Researcher: The site on this bacterial sulfotransferase domain-containing protein mixes aromatic and aliphatic side chains with charges and exposed backbone. How can an 88-residue minibinder cover the greasy parts while satisfying the polar ones?

The target is: MLKPITQDAVQDALSHVFYVTSWGYGADHWFAWFVKALNANPEIMAYLANEGSRPKYFPEERSRAQRPDLIKFTRFMADVGMTYTAIGDCYSYRPTMMHALLDAWPDIVRVVQLTRHPYAWLFFHVRWRTTNMRMLGGEGGPLDHEWIHGCDHELFKRLKLRRYEKEDIEIWTTYQGMWKMNDVASDSKMPIQQIPIEQVVTDRGVFCKIIDYITHGRIKYDERLLDLIYDWVWTPFRGEMKLRVLPQVLRAEWPDWKVEAFEKLVSQEAQDSFRQLGYKL

The starting binder is: EEYDEDLYNFLEGALVSIANNEEKTFDFAYKLAEIITKYPEEEKEEIKKAAEALREKYKGKKSEDEEEKKENEIIAAALDIIVDEINK

Backbone model:
Amino acid sequence: MLKPITQDAVQDALSHVFYVTSWGYGADHWFAWFVKALNANPEIMAYLANEGSRPKYFPEERSRAQRPDLIKFTRFMADVGMTYTAIGDCYSYRPTMMHALLDAWPDIVRVVQLTRHPYAWLFFHVRWRTTNMRMLGGEGGPLDHEWIHGCDHELFKRLKLRRYEKEDIEIWTTYQGMWKMNDVASDSKMPIQQIPIEQVVTDRGVFCKIIDYITHGRIKYDERLLDLIYDWVWTPFRGEMKLRVLPQVLRAEWPDWKVEAFEKLVSQEAQDSFRQLGYKL
Amino acid sequence: EEYDEDLYNFLEGALVSIANNEEKTFDFAYKLAEIITKYPEEEKEEIKKAAEALREKYKGKKSEDEEEKKENEIIAAALDIIVDEINK
């Protein structure tokens, strides 16, 4: 929005902007395909927000939502979206900017949250954090999350005293992941669409509904384009596609402590929200 | 730095996301530049500085993957287009 204008003109400009979000670490592979599928349409400009960031700026990708020139950046995005039929901020975690826009324009700004089966998500969340966390007490490490108090007091003490094994870090990260699953319920109360990524990658009708939603009905994918993007679901850029990661196989391998932790840490409301999305727990 | 970090990250994210399609990448660069030329001079300068910084990153970026190397060259070329068009 480059000039003082009516509310209708502001709403029209913002209707060209959409957001695609996730819970973070566990969805990286699927966002690459999804962004590529969006960009296969010449009328769409979609970008993966943390794509191409320098390694030393990974924490700063999260802080982008905390340092907005909200009017300036929103105008810029809307202008690009109006040059294309739609512009999408994908995989961006910009809660300040996104929430401010949703608060002001809840019927115009479109947000899709791509969800994943919690057992598969947890598997990747734990793998990513245990592979990429450098330091127990460093920023983003287990000790930064001591407010997840009471999950396992003795384990936390071992971590804090640096008297731990690799398995201790995996267990603590598992607790953190389970606590984070409760976001599915709180997020369901926002004016957004929560859509299982598993349905998107296997059902072109679900993809088309997303396109209809995020573009306000302005864009249709024809059958040739749909055939193309669904051929890409096995793209060579992503290592092995984990569509065959079977949540029930993962669940069957859970030791007793993990089963008990899930029932204790993941609220009934969150479990119901997953089931309403179609996930079998 | 003298440039807006959000603009830098947007440009990088956008170009990386489409660099496998050379035609779309260059089309994006020309369309973006057309929009930017209508902005106040101070804002154009901020965007130009971000584009120049990013261009230097991708000109110097090394890769042993031939596809990534080609994509990096396309990104650098798209940033050249953006800077050159803004200066017109």

Modeller: Every structure and outcome here is computed, not measured. The binder's first two helices lie against target helix residues such as F73 and F76 and strand residues such as M45 and Y47. Each variant is made from, and compared with, the best design so far.

Researcher: Take G13Y/D27W. Binder G13, in the first helix, grazes target Y47, L48 and E51, while D27, in the second, hydrogen-bonds to target Y84.

Modeller: The modelled interaction gets much weaker, with no reliable pose. Two large rings may crowd the interface, though either could be responsible.

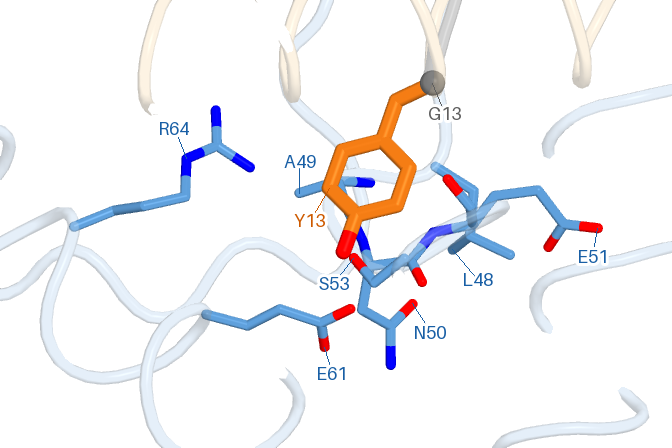
G13Y on the earlier pose near target L48 and E51, with the old side chain gray, the new orange and target residues blue. Dashes in these pictures mark polar contacts in a single prediction; some don't hold up in repeat predictions, and the text doesn't count them.

Researcher: What about D27I/Y58K? That changes the same partner of target Y84, plus a third-helix tyrosine with no steady target contact.

Modeller: Again the predicted interaction is far weaker and the placement uncertain. Isoleucine cannot make the aspartate's hydrogen bond, but losing Y58 might also disturb the binder's fold.

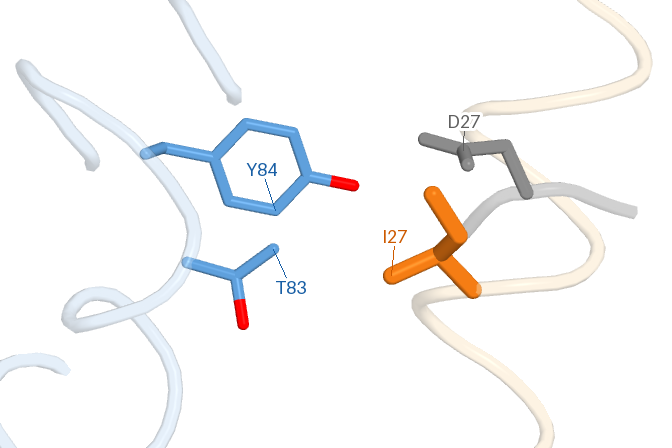
D27I beside target T83 and Y84.

Researcher: And K24V? This second-helix lysine hydrogen-bonds to the backbone of target N39, N41 and I44, and to the N39 side chain.

Modeller: That edit alone greatly weakens the modelled interaction, leaving no trustworthy pose. Lysine's ammonium group can serve several carbonyl oxygens at once, which valine cannot do.

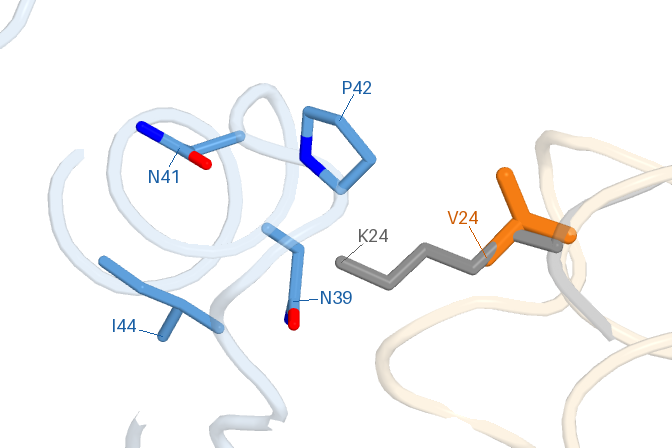
K24V on the earlier pose near target N39, N41 and I44.

Researcher: In I36R/K57L, second-helix I36 brushes target F76, and third-helix K57 brushes target G52 and S53.

Modeller: The modelled interaction weakens sharply, and the binder finds no clear position. Such faint contacts don't explain why.

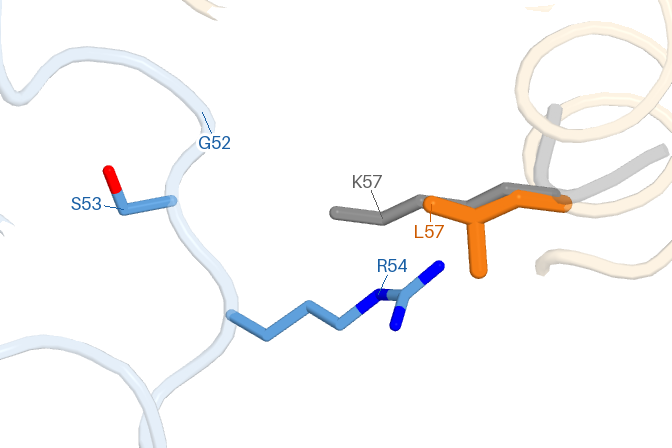
K57L on the earlier pose near target G52, S53 and R54.

Researcher: F28I/K57E changes that lysine along with second-helix F28, which rests against target M45 and Y84.

Modeller: A much weaker predicted interaction results, without a dependable pose. Isoleucine may not fill the ring's space, although the charge reversal could contribute.

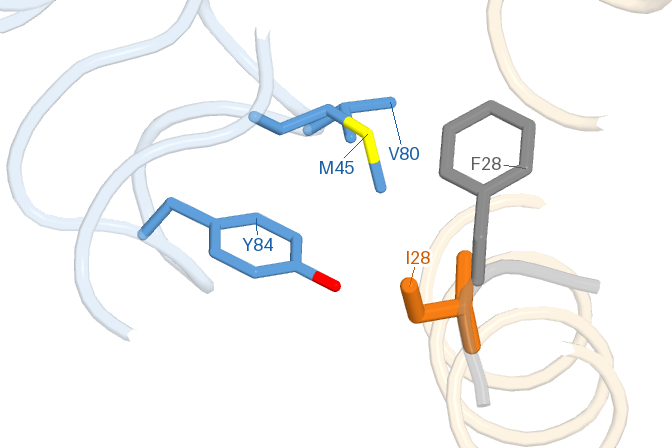
F28I among target M45, V80 and Y84.

Researcher: How does A14M/F28V fare? It replaces the same ring and first-helix A14, which lightly touches target M45 and Y47.

Modeller: Here too the modelled interaction is far weaker and the pose unresolved. Both variants that shrink F28 fit a need for its bulk, but neither isolates it.

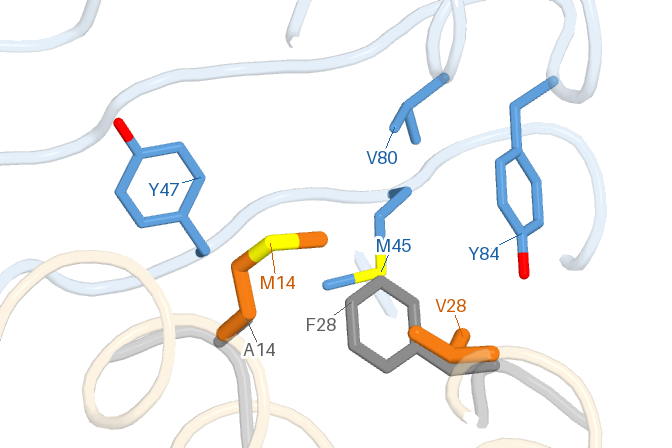
F28V and A14M near target M45, Y47, V80 and Y84.

Researcher: What happens with Y8L? Binder Y8, in the first helix, only skims target R54.

Modeller: The predicted interaction gets much weaker, and no convincing pose remains. That slight contact offers little explanation; perhaps the tyrosine supports the binder's own structure.

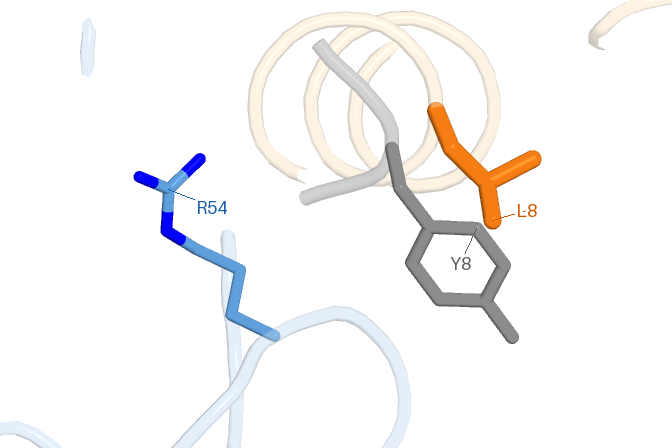
Y8L beside target R54.

Researcher: Consider A14E/Y58A, at the alanine bordering target M45 and Y47 and the tyrosine without a steady target partner.

Modeller: It gives a far weaker modelled interaction and no settled arrangement. As with methionine, position 14 may lack room, but the Y58 edit clouds that inference.

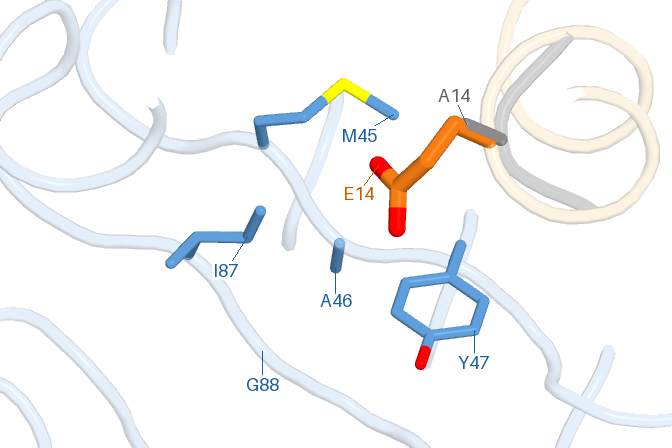
A14E on the earlier pose near target M45, Y47 and I87.

Researcher: With I18R/E43K, first-helix I18 lies against target N39 and M45, and third-helix E43 forms a salt bridge with target R75.

Modeller: The modelled interaction becomes much weaker, with the docking uncertain. One edit puts charge into a packing position and the other faces arginine with a like charge, so either might hurt.

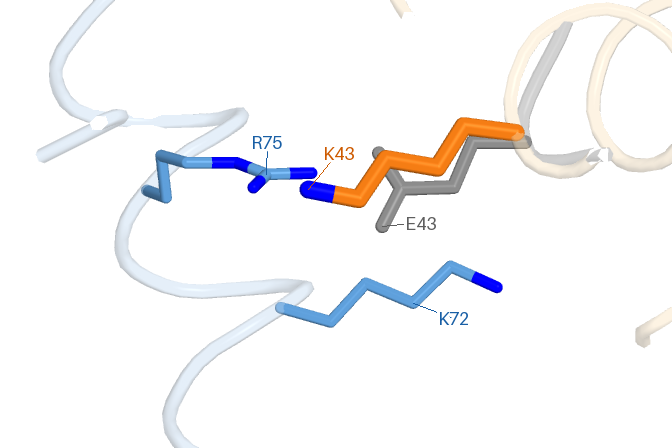
E43K on the earlier pose near target K72 and R75.

Researcher: K24I returns to the lysine that bonds to the target backbone at N39, N41 and I44.

Modeller: Like valine, isoleucine leaves the predicted interaction far weaker and the pose in doubt. Extra hydrocarbon apparently cannot replace those hydrogen bonds.

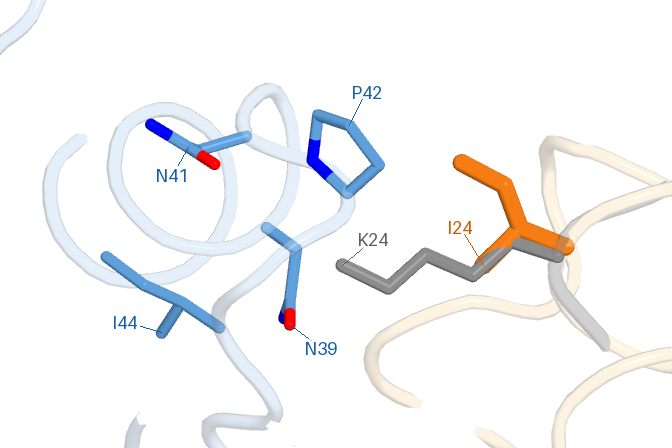
K24I on the earlier pose near target N39, N41 and I44.

Researcher: And I18S/K24Y, changing that lysine together with the isoleucine against target N39 and M45?

Modeller: The modelled interaction weakens greatly, with no credible placement. A tyrosine hydroxyl is probably a poor substitute for an ammonium group, and serine offers less packing surface. The starting binder remains the best design so far.

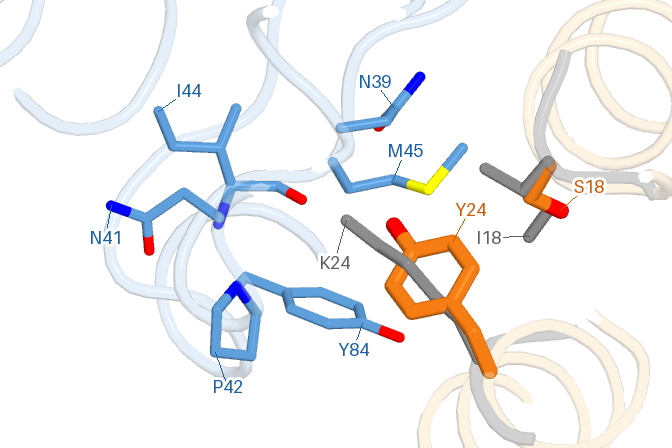
K24Y and I18S on the earlier pose near target N39, I44 and M45.

Researcher: I18V/K31R alters the same isoleucine and second-helix K31, which leans on target T83 and Y84.

Modeller: The modelled interaction gets stronger, and both edits carry forward. V18 still meets target N39 and M45, while R31 keeps the lysine's packing and adds a hydrogen bond to the target T83 backbone. Binder N9 now touches target S53, though K24 loses its bond to the target N39 side chain. Arginine's reach may help, but neither edit is isolated.

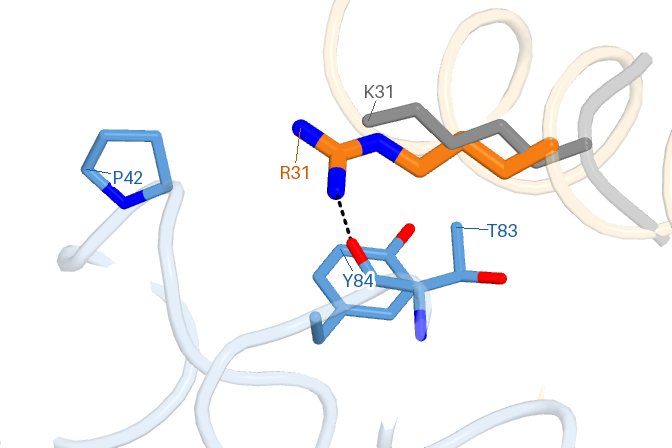
K31R near target P42, T83 and Y84.

Researcher: What of G13N? The binder's glycine now just grazes target Y47, L48 and S53.

Modeller: This strengthens the predicted interaction and joins the best design so far. N13 nestles against target Y47. A modest side chain plausibly fills a gap that glycine leaves, where the earlier tyrosine may have been too large.

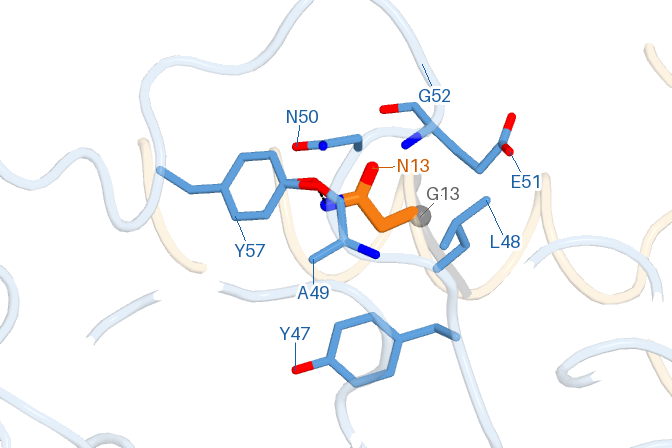
G13N near target Y47, L48, A49 and N50.

Researcher: In L32K/K38I, both in the second helix, L32 sits against target F76 and K38 has no lasting target contact.

Modeller: The modelled interaction is much weaker and the pose unreliable. Burying a charge in this hydrophobic patch could be costly, though K38I may share the blame.

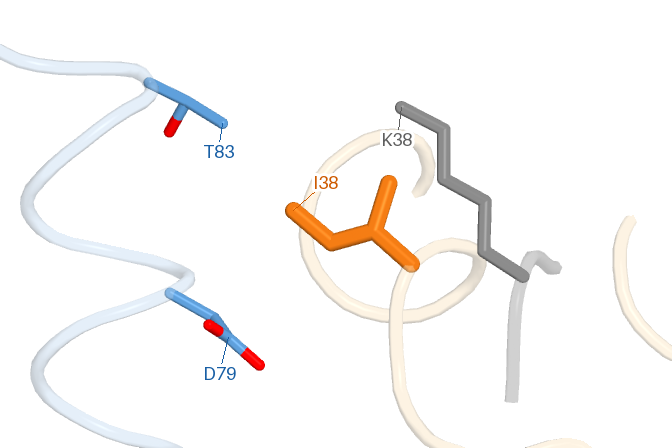
K38I on the earlier pose near target D79 and T83.

Researcher: How about E12L/R31Y? First-helix E12 hydrogen-bonds to target S53, and R31 holds target T83 and Y84.

Modeller: The predicted interaction turns far weaker, with no well-defined pose. Leucine cannot make the glutamate's bond, and tyrosine may not reproduce arginine's, but the effects cannot be separated.

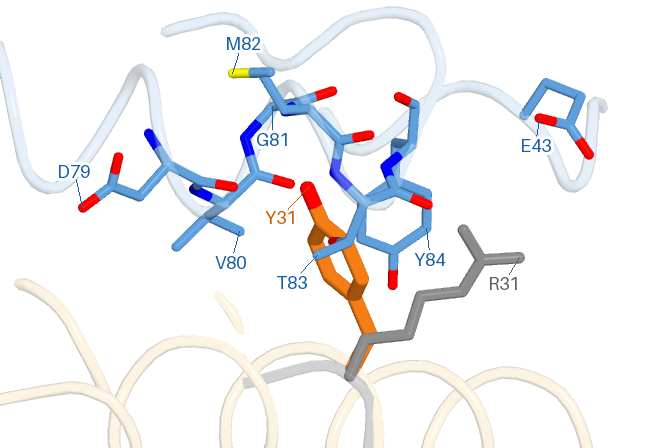
R31Y on the earlier pose near target D79, T83 and Y84.

Researcher: Take S17T/I35V. First-helix S17 touches target Y47 and bonds to the target L48 backbone; second-helix I35 contacts target D79 and T83.

Modeller: A stronger modelled interaction makes this the best design so far. T17 retains both serine contacts, while binder V35 keeps only target D79. Binder A14 gains packing with target Y47, and binder Y39 with target D79, although the binder's F10 and Y39 lose target M77 and M1 respectively. Threonine's methyl may tighten the fit while preserving the hydroxyl, but the credit belongs to the pair.

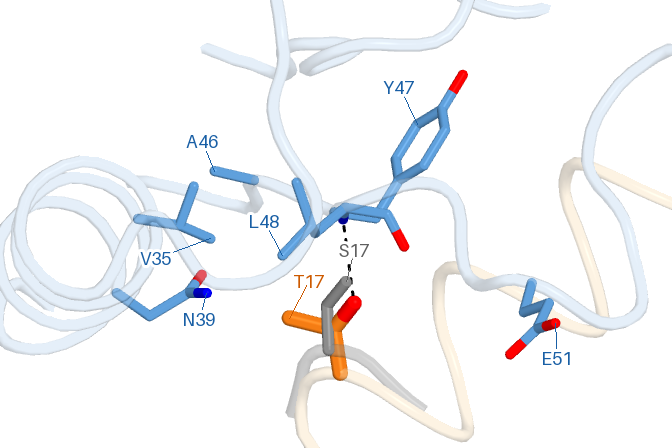
S17T near target Y47, L48 and E51.

Researcher: And D6E/P40I? First-helix D6 lies against target F73, and P40, in a binder loop, brushes target M1.

Modeller: The modelled interaction gets much weaker, and the binder shifts. E6 packs against target R54 and forms a salt bridge with it, while I40 has no steady contact. Binder V35 loses target D79, and binder Y39 loses target F76 and its hydrogen bond to target D79. The new bridge apparently cannot repay those losses, whichever edit causes the shift.

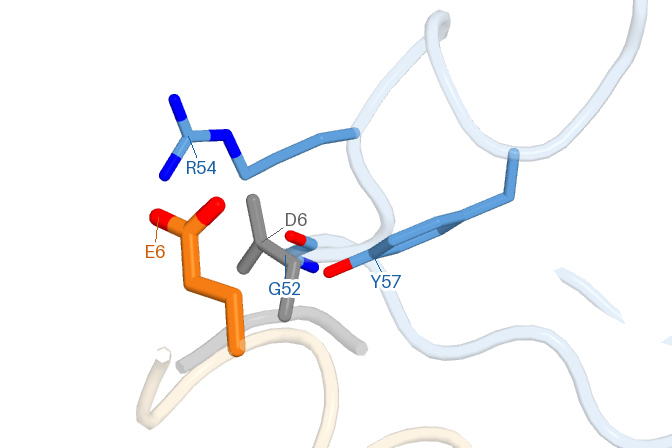
D6E near target G52, R54 and Y57, with the old binder laid onto the new pose.

Researcher: Which design is best overall?

Modeller: The one carrying G13N/S17T/I18V/K31R/I35V. Its modelled interaction is much stronger than the starting binder's, and its interface is confidently predicted. In it, N13 also touches target L48 and A49 and hydrogen-bonds to the target N50 backbone.

Its sequence is: EEYDEDLYNFLENALVTVANNEEKTFDFAYRLAEVITKYPEEEKEEIKKAAEALREKYKGKKSEDEEEKKENEIIAAALDIIVDEINK

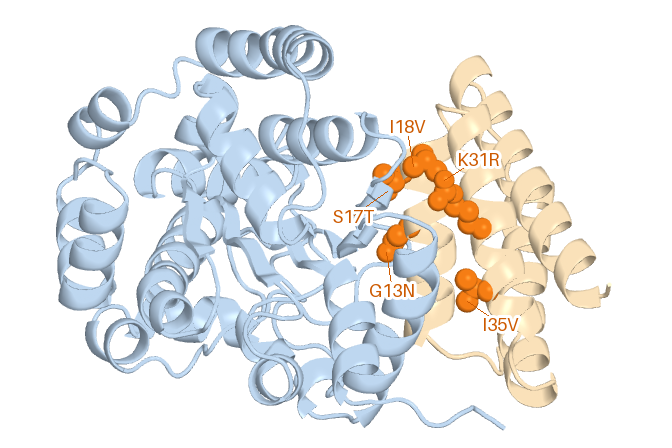
The final complex, with the target pale blue, the binder pale orange and side chains that differ from the start as orange spheres.

Researcher: So what does this target want from a binder?

Modeller: The predictions favor a hydrophobic core with polar anchors to the target backbone. Binder L7, F10 and L32 cover target F76, with F10 also reaching target Y47, F73 and I87. Binder F28 spans target M45 and Y84, and binder Y39 bonds to target D79. Along the target strand, compact side chains fit: binder N13, A14, T17 and V18.

The clearest single-edit evidence supports lysine at binder position 24, asparagine over glycine at 13 and, for unclear reasons, tyrosine over leucine at 8. Arginine at 31, threonine at 17 and valine at 18 and 35 are favored only as parts of pairs. The predictions argue against hydrophobic replacements for K24 and, more tentatively, against shrinking F28, enlarging A14 or putting charge at binder positions 18 and 32.